The target is a STAS/SEC14 domain-containing protein.

Target sequence: MIALIEGLPPGTLGFRAHGQVTAEDYENIVVPDVEAAFALNRKLRLLYVTADDFTGFDPGAMWDDAKLSLRHFSGWDRVALVTDVVWLRGTAMAFSFAIPAQFRLFHGADIEEATRWITAP

Starting nanobody, numbered sequentially along the chain: QVQLQESGGGLVQAGGSLRLSCAASGRTSNLYTMGWFRQAPGKEREFVAAVRWRDGITYYADSVKGRFTISRDNAKNTVFLQMNSLKPEDTAVYYCAGTVVLPRSGSDELRSYWGKGTQVTVSS

Co-folded model of the target and the binder:
């Protein structure tokens, strides 16, 4: 399940992941929101947070995330991933080069710092 | 700063082989992953292969598994892509890329670096 993080400035999107994230979560929530934002902005910033009940992504969600990210290869300015999930942090370290963006990993305790960084000029 | 320089591209007939090289220079002490992407005209950039620098764990796109092999020479800060059984659909500009992990207060900064690319053309 994906919830929107509200209160972010224009051009910055936020998502909070709960439980298992599905292809339907991406197709119904993430993809439309990101595509609508790219219609108004050349560059986007992304704040992505895993909740304590997060368990992972189904394969369709991972495929949809990859397609969306690469469709807008040069459109990402900053990406903040806030997670304590070890395998997800390792995946980000291994594959963050797929996108030419400023990318930072934060632990859950540092969500306020992540929010300041993603919204800073 | 890290600079990446590709070499080894060219024209080859289908079924042939090429070996690409990518040399990293500059501040390379924090390299985490190096790898290859490719982009054909009118298509989106596509992951090809990567190797994790310290332990040699490799990753491949399904479209190249069994045909391409990524390897590294840590002493020369160089990664190689051996491309066998080439097909016309492998025609693309091949980009070398790398990730550096920089510890920060409260975060880890992931910086990526890209080469200028090298053309691979596979004729039928």
């Amino acid at each position: 399940m994906i919830a929107l993080i509200e209160g972010l400035p224009p051009g910055t999107l936020g998502f909070r992941a709960h439980g298992q994230v599905t292809a339907e979560d991406y197709e119904n929530i993430v993809v439309p929101d990101v595509e609508a934002a790219f219609a108004l902005n050349r560059k986007l910033r992304l704040l992505y947070v895993t909740a304590d009940d997060f368990t992972g992504f189904d394969p369709g969600a991972m495929w949809d995330d990859a397609k969306l990210s690469l469709r807008h290869f040069s459109g990402w300015d900053r990406v903040a991933l806030v997670t304590d999930v070890v395998w997800l942090r390792g995946t980000a370290m291994a594959f963050s080069f797929a996108i030419p963006a400023q990318f930072r990993l934060f632990h859950g305790a540092d969500i306020e710092e992540a929010t300041r960084w993603i919204t800073a000029p | 700063q890290v600079q990446l320089q590709e070499s080894g591209g060219g024209l080859v007939q289908a079924g042939g082989s090429l070996r690409l090289s990518c040399a990293a220079s500059g501040r390379t002490s924090n390299l985490y992953t190096m790898g290859w992407f490719r982009q054909a005209p009118g298509k989106e950039r596509e992951f090809v292969a990567a190797v994790r620098w310290r332990d040699g764990i490799t990753y491949y796109a399904d479209s190249v598994k069994g045909r391409f092999t990524i390897s590294r020479d840590n002493a020369k800060n160089t990664v190689f892509l051996q491309m066998n059984s080439l097909k016309p659909e492998d025609t693309a500009v091949y980009y070398c890329a790398g990730t550096v992990v920089l510890p920060r207060s409260g975060s880890d900064e992931l910086r990526s670096y890209w080469g200028k690319g090298t053309q691979v053309t596979v004729s039928s």

All structures here are models, and computation, not experiment, decides whether a change strengthens binding, weakens it or leaves it alone.

The mutant Y59G + T99V + S107N comes out far behind the starting design in the prediction. Originally, Y59 in CDR2 rests on the target's F95, while in CDR3, T99 hydrogen-bonds to the backbone of target F97 and S107 lies against target R104 and F106. The mutant cannot be placed reliably. Losing the tyrosine ring may be costly, but the three effects cannot be separated.

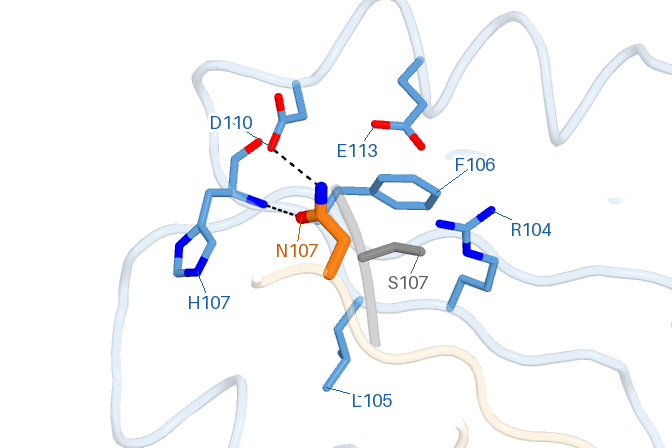
S107N, with the old side chain in gray, the new one in orange, and target residues including R104, L105 and F106 in blue. Each close-up shows one of several predicted models, with close polar atoms joined by dashes; the text follows the consensus of the predictions, so the two can differ.

G98N + S107I + D108L, all in CDR3, underperforms the starting design in silico by a wide margin. G98 only grazes the target's F97, and D108 forms a salt bridge with target R89 and a backbone hydrogen bond with target L105. With no dependable model of the mutant complex, crowding at position 98 is just one possible cause.

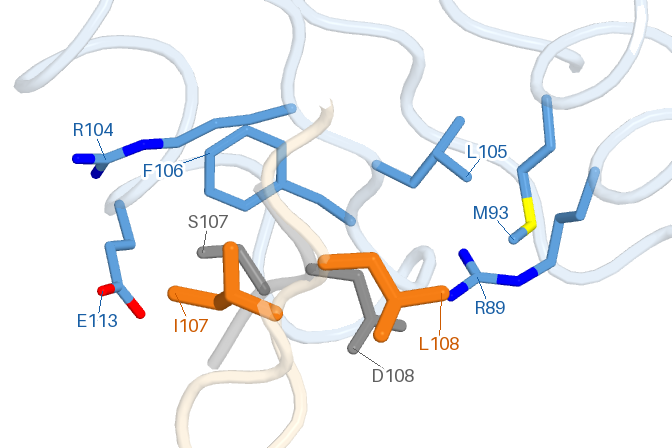
D108L and S107I, with target R89, R104, L105 and F106.

T99V + G106R is predicted to bind more tightly than the starting design and becomes the running best. V99 trades threonine's hydrogen bond for nonpolar contact with the target's F97. G106 hardly reached the target, whereas R106 lies along its D110 and E113 and forms a salt bridge with D110. Both new side chains plausibly suit their surroundings, although framework W114 loses contact with target F73 and A98. Evidently valine at 99 can be accommodated, despite its earlier showing.

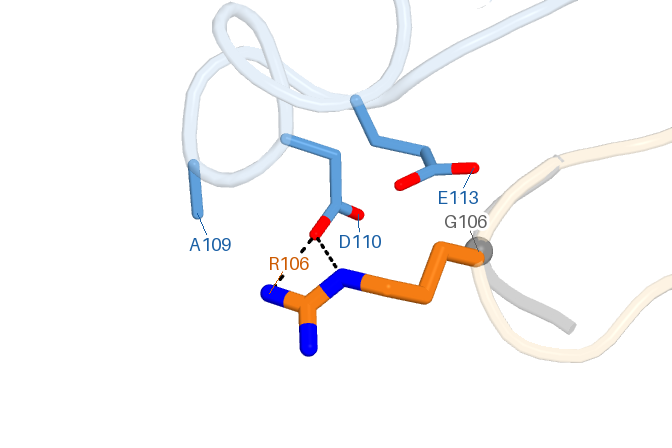
G106R, with target A109, D110 and E113.

S107T + D108G falls far behind the running best in the prediction, and its position on the target is uncertain. Glycine gives up the salt bridge to target R89 and may loosen the backbone that pairs with target L105. Threonine adds a branch beside target R104 and F106, which could also contribute.

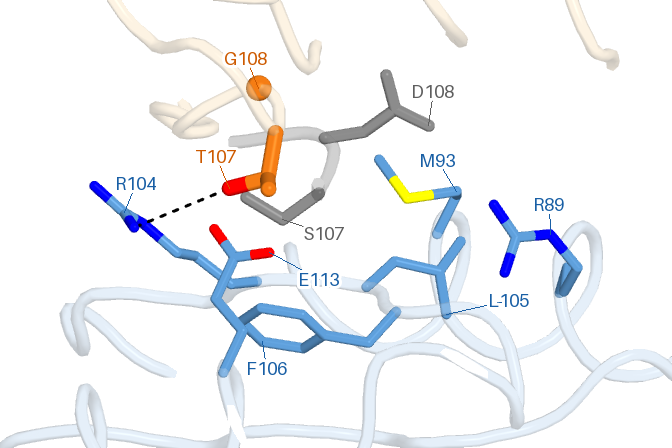
S107T and D108G, with target R89, R104, L105 and F106.

Much weaker binding is predicted for G35F + R106H + S107L, which yields no trustworthy complex. G35 in CDR1 sits at the edge of the target's F97, where a phenylalanine may not fit. Histidine, shorter than arginine and mostly neutral, is also unlikely to preserve the salt bridge to target D110.

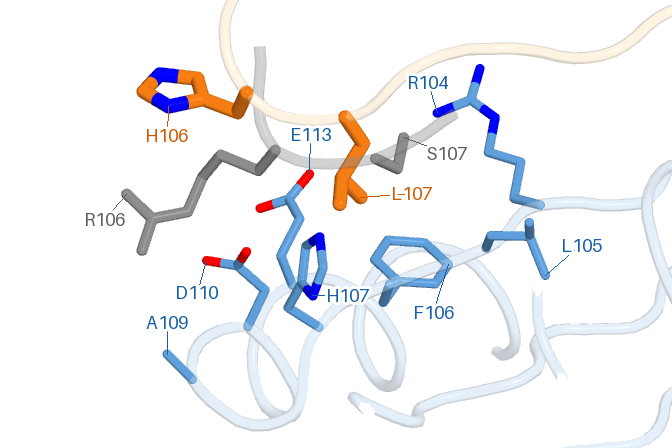
R106H and S107L laid onto the earlier design's pose, with target R104, F106, D110 and E113.

Y59L + R106L also underperforms heavily in silico, with no reliable binding arrangement. It removes both the ring that meets the target's F95 and the charge that pairs with its D110. Leucine can replace neither feature exactly, though which loss matters more is unknown.

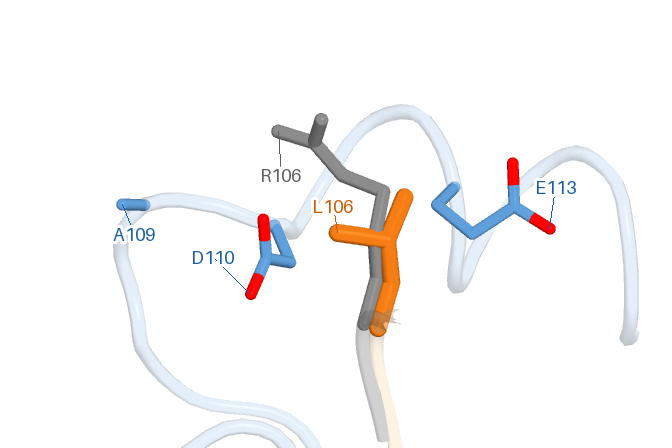
R106L, with target A109, D110 and E113.

The prediction puts R106L + S107G + E109F far behind the running best. In that design, CDR3 makes salt bridges from R106 to target D110 and from E109 to target R104. The mutant has no credible pose to inspect, but these hydrophobic replacements can form neither bridge, a likely handicap against such a charged surface.

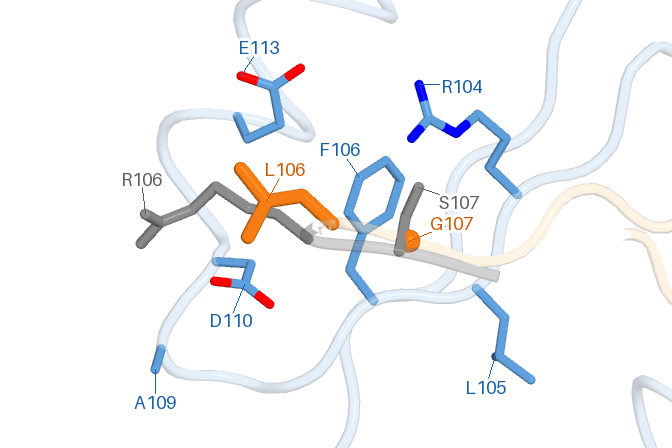
R106L and S107G, with target R104, F106, D110 and E113.

R52L + D108L outperforms the running best in silico and takes its place, keeping V99 and R106. R52 in CDR2 had no stable partner, while L52 touches the target's A94. L108 forgoes the salt bridge with target R89, but retains the backbone hydrogen bond to target L105 and now nestles against that residue. The added nonpolar contact probably explains the pair's advantage. D108L was also in a mutant that fared badly, so a combination's result need not apply to each member.

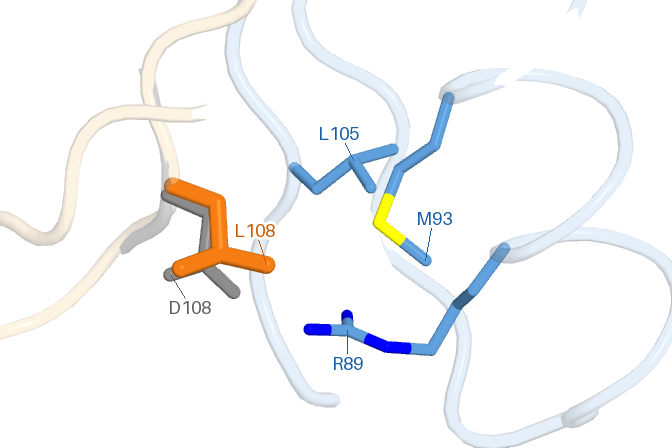
D108L, with target R89, M93 and L105.

T33M + V101W is predicted to bind far more weakly than the new running best. T33 in CDR1 hydrogen-bonds to the backbone of the target's A94 and touches both A94 and F97, while V101 in CDR3 meets target M93. The mutant finds no convincing placement. Methionine lacks the hydroxyl, and both replacements may be too large for this close fit against a helix.

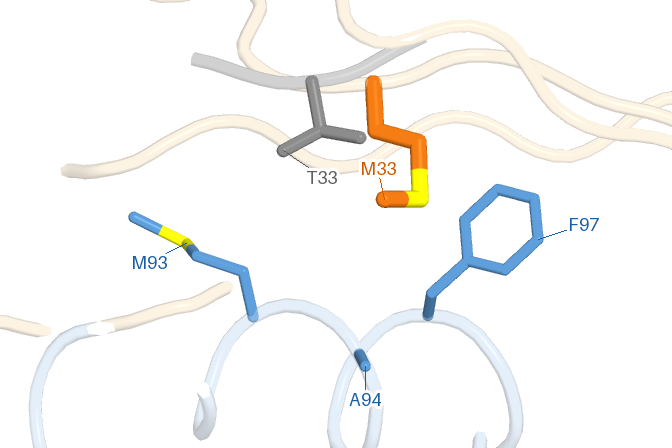
T33M, with target M93, A94 and F97.

R106K + L110A + S112N, all in CDR3, comes out behind in the prediction. K106 still touches the target's D110 and E113, but loses the salt bridge and sits near the like-charged target R116. L110 was nestled among target A92, M93, S96, F103 and L105; alanine reaches only M93 and F103, though the backbone hydrogen bond to F103 survives. N112 keeps serine's contact with target F97 and adds hydrogen bonds to target S96 and I99, apparently without making up for the losses.

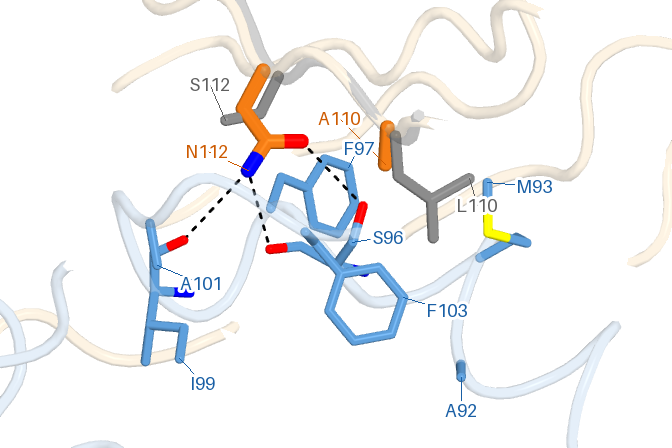
L110A and S112N, with target A92, M93, S96, F97, I99 and F103.

Tighter binding is predicted for L102I + S105R + S107F, and all three CDR3 mutations join the running best. Positions 102 and 105 make no lasting target contact before or after. F107 meets the target's R104 and F106, as serine did, but its ring offers a broad face suited to arginine and aromatic neighbors. Elsewhere, W114 regains target F73, and the nanobody's R104 no longer sits close to the like-charged R104 of the target. The ring is an appealing explanation, but it is not tested alone.

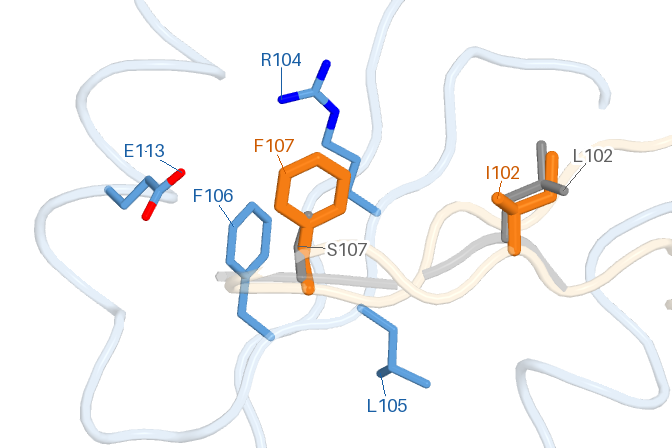
S107F and L102I, with target R104, L105 and F106.

L110E + S112D underperforms this running best drastically in silico, leaving no well-defined complex. Glutamate would put a charge in the largely hydrophobic pocket that L110 fills between the target's helix and strand, and aspartate would put another beside target F97. Burying either charge is probably expensive.

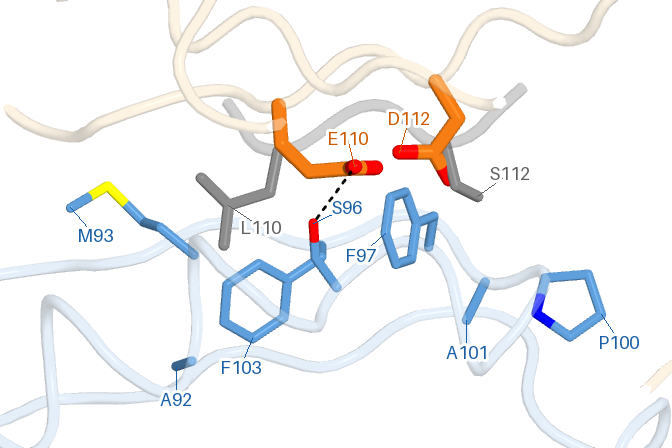
L110E and S112D, with target A92, M93, S96, F97 and F103.

Y32R + S112K comes out well behind in the prediction. Y32 in CDR1 covers the target's M93 and A94, whereas arginine reaches only M93. K112 still touches target F97 and adds a hydrogen bond to the backbone of target I99. However, the nanobody's T33 loses its hold on target A94, and framework F47 moves from target F95 to F97. The interface seems to shift, and the new contacts do not appear to compensate.

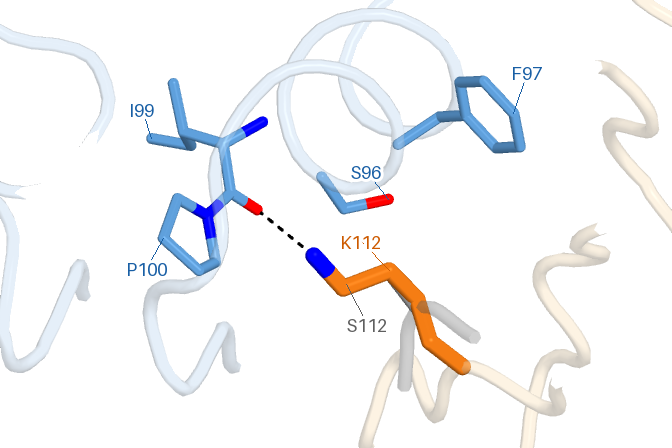
S112K, with target S96, F97, I99 and P100.

A50T + L108T + S112N is predicted to bind more weakly than the running best. T50 in CDR2 presses on the target's F95 and F97, which alanine only brushed. T108 preserves leucine's interactions with target L105, and N112 again hydrogen-bonds to target S96 and I99. Yet the nanobody's T33 loses its hydrogen bonds to the backbone of target M93 and A94, and W114 leaves target F97. These indirect losses may outweigh the local gains.

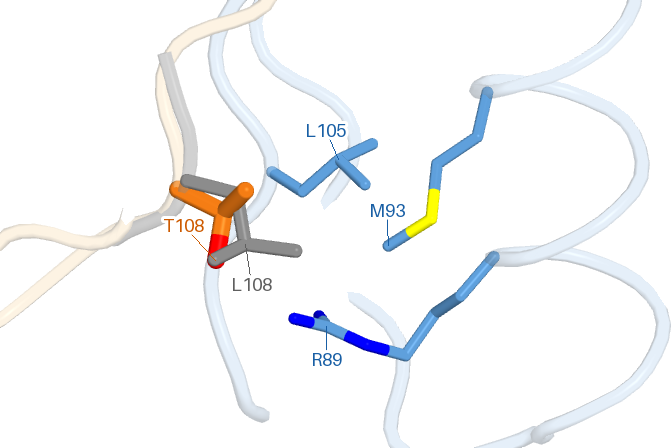
L108T, with target R89, M93 and L105.

In silico, G35N + S112D greatly underperforms the running best. N35 skims the target's A94 instead of F97, and D112 remains against target F97, now placing a charge by that ring. The nanobody's T33 loses its contact with target F97 and its hydrogen bond to target M93, suggesting that the fit along the helix is disturbed.

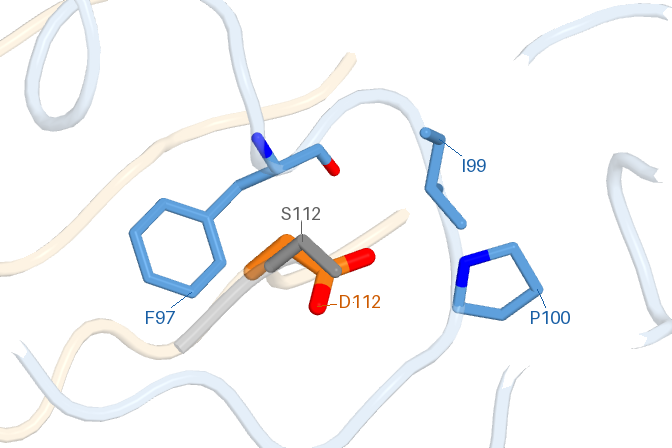
S112D, with target F97, I99 and P100.

The best design overall carries R52L + T99V + L102I + S105R + G106R + S107F + D108L. It comes out far ahead of the starting nanobody in the prediction, with a confidently modelled interface.

Final sequence: QVQLQESGGGLVQAGGSLRLSCAASGRTSNLYTMGWFRQAPGKEREFVAAVLWRDGITYYADSVKGRFTISRDNAKNTVFLQMNSLKPEDTAVYYCAGVVVIPRRRFLELRSYWGKGTQVTVSS

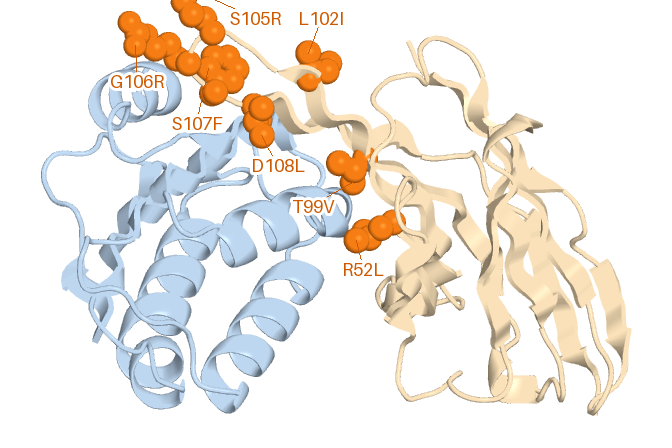
The final complex, with the target in pale blue, the nanobody in pale orange, and side chains that differ from the start as orange spheres.

For this target, the predictions favor close, mostly nonpolar coverage of the helix from M93 to A98. On the nanobody, that means aromatic Y32, F37, F47, Y59 and W114, compact aliphatic L52, V99 and V101, and a hydroxyl at T33 to bond with the helix backbone. Along the target's strand from F103 to F106, they favor a ring at nanobody position 107 and leucines at 108 and 110, with both leucines making backbone hydrogen bonds and L110 filling the pocket. Charge is favored at 106, where arginine pairs with target D110 and E113 in the final model.

Since every mutant combines mutations, the cautions apply to combinations. The predictions disfavor those that replace nanobody R106 or Y59, shrink or charge L110, enlarge G35, G98, T33 or V101, or swap S112 for a larger polar or charged residue. Extra hydrogen bonds appear to offer little when the existing fit against the helix is lost.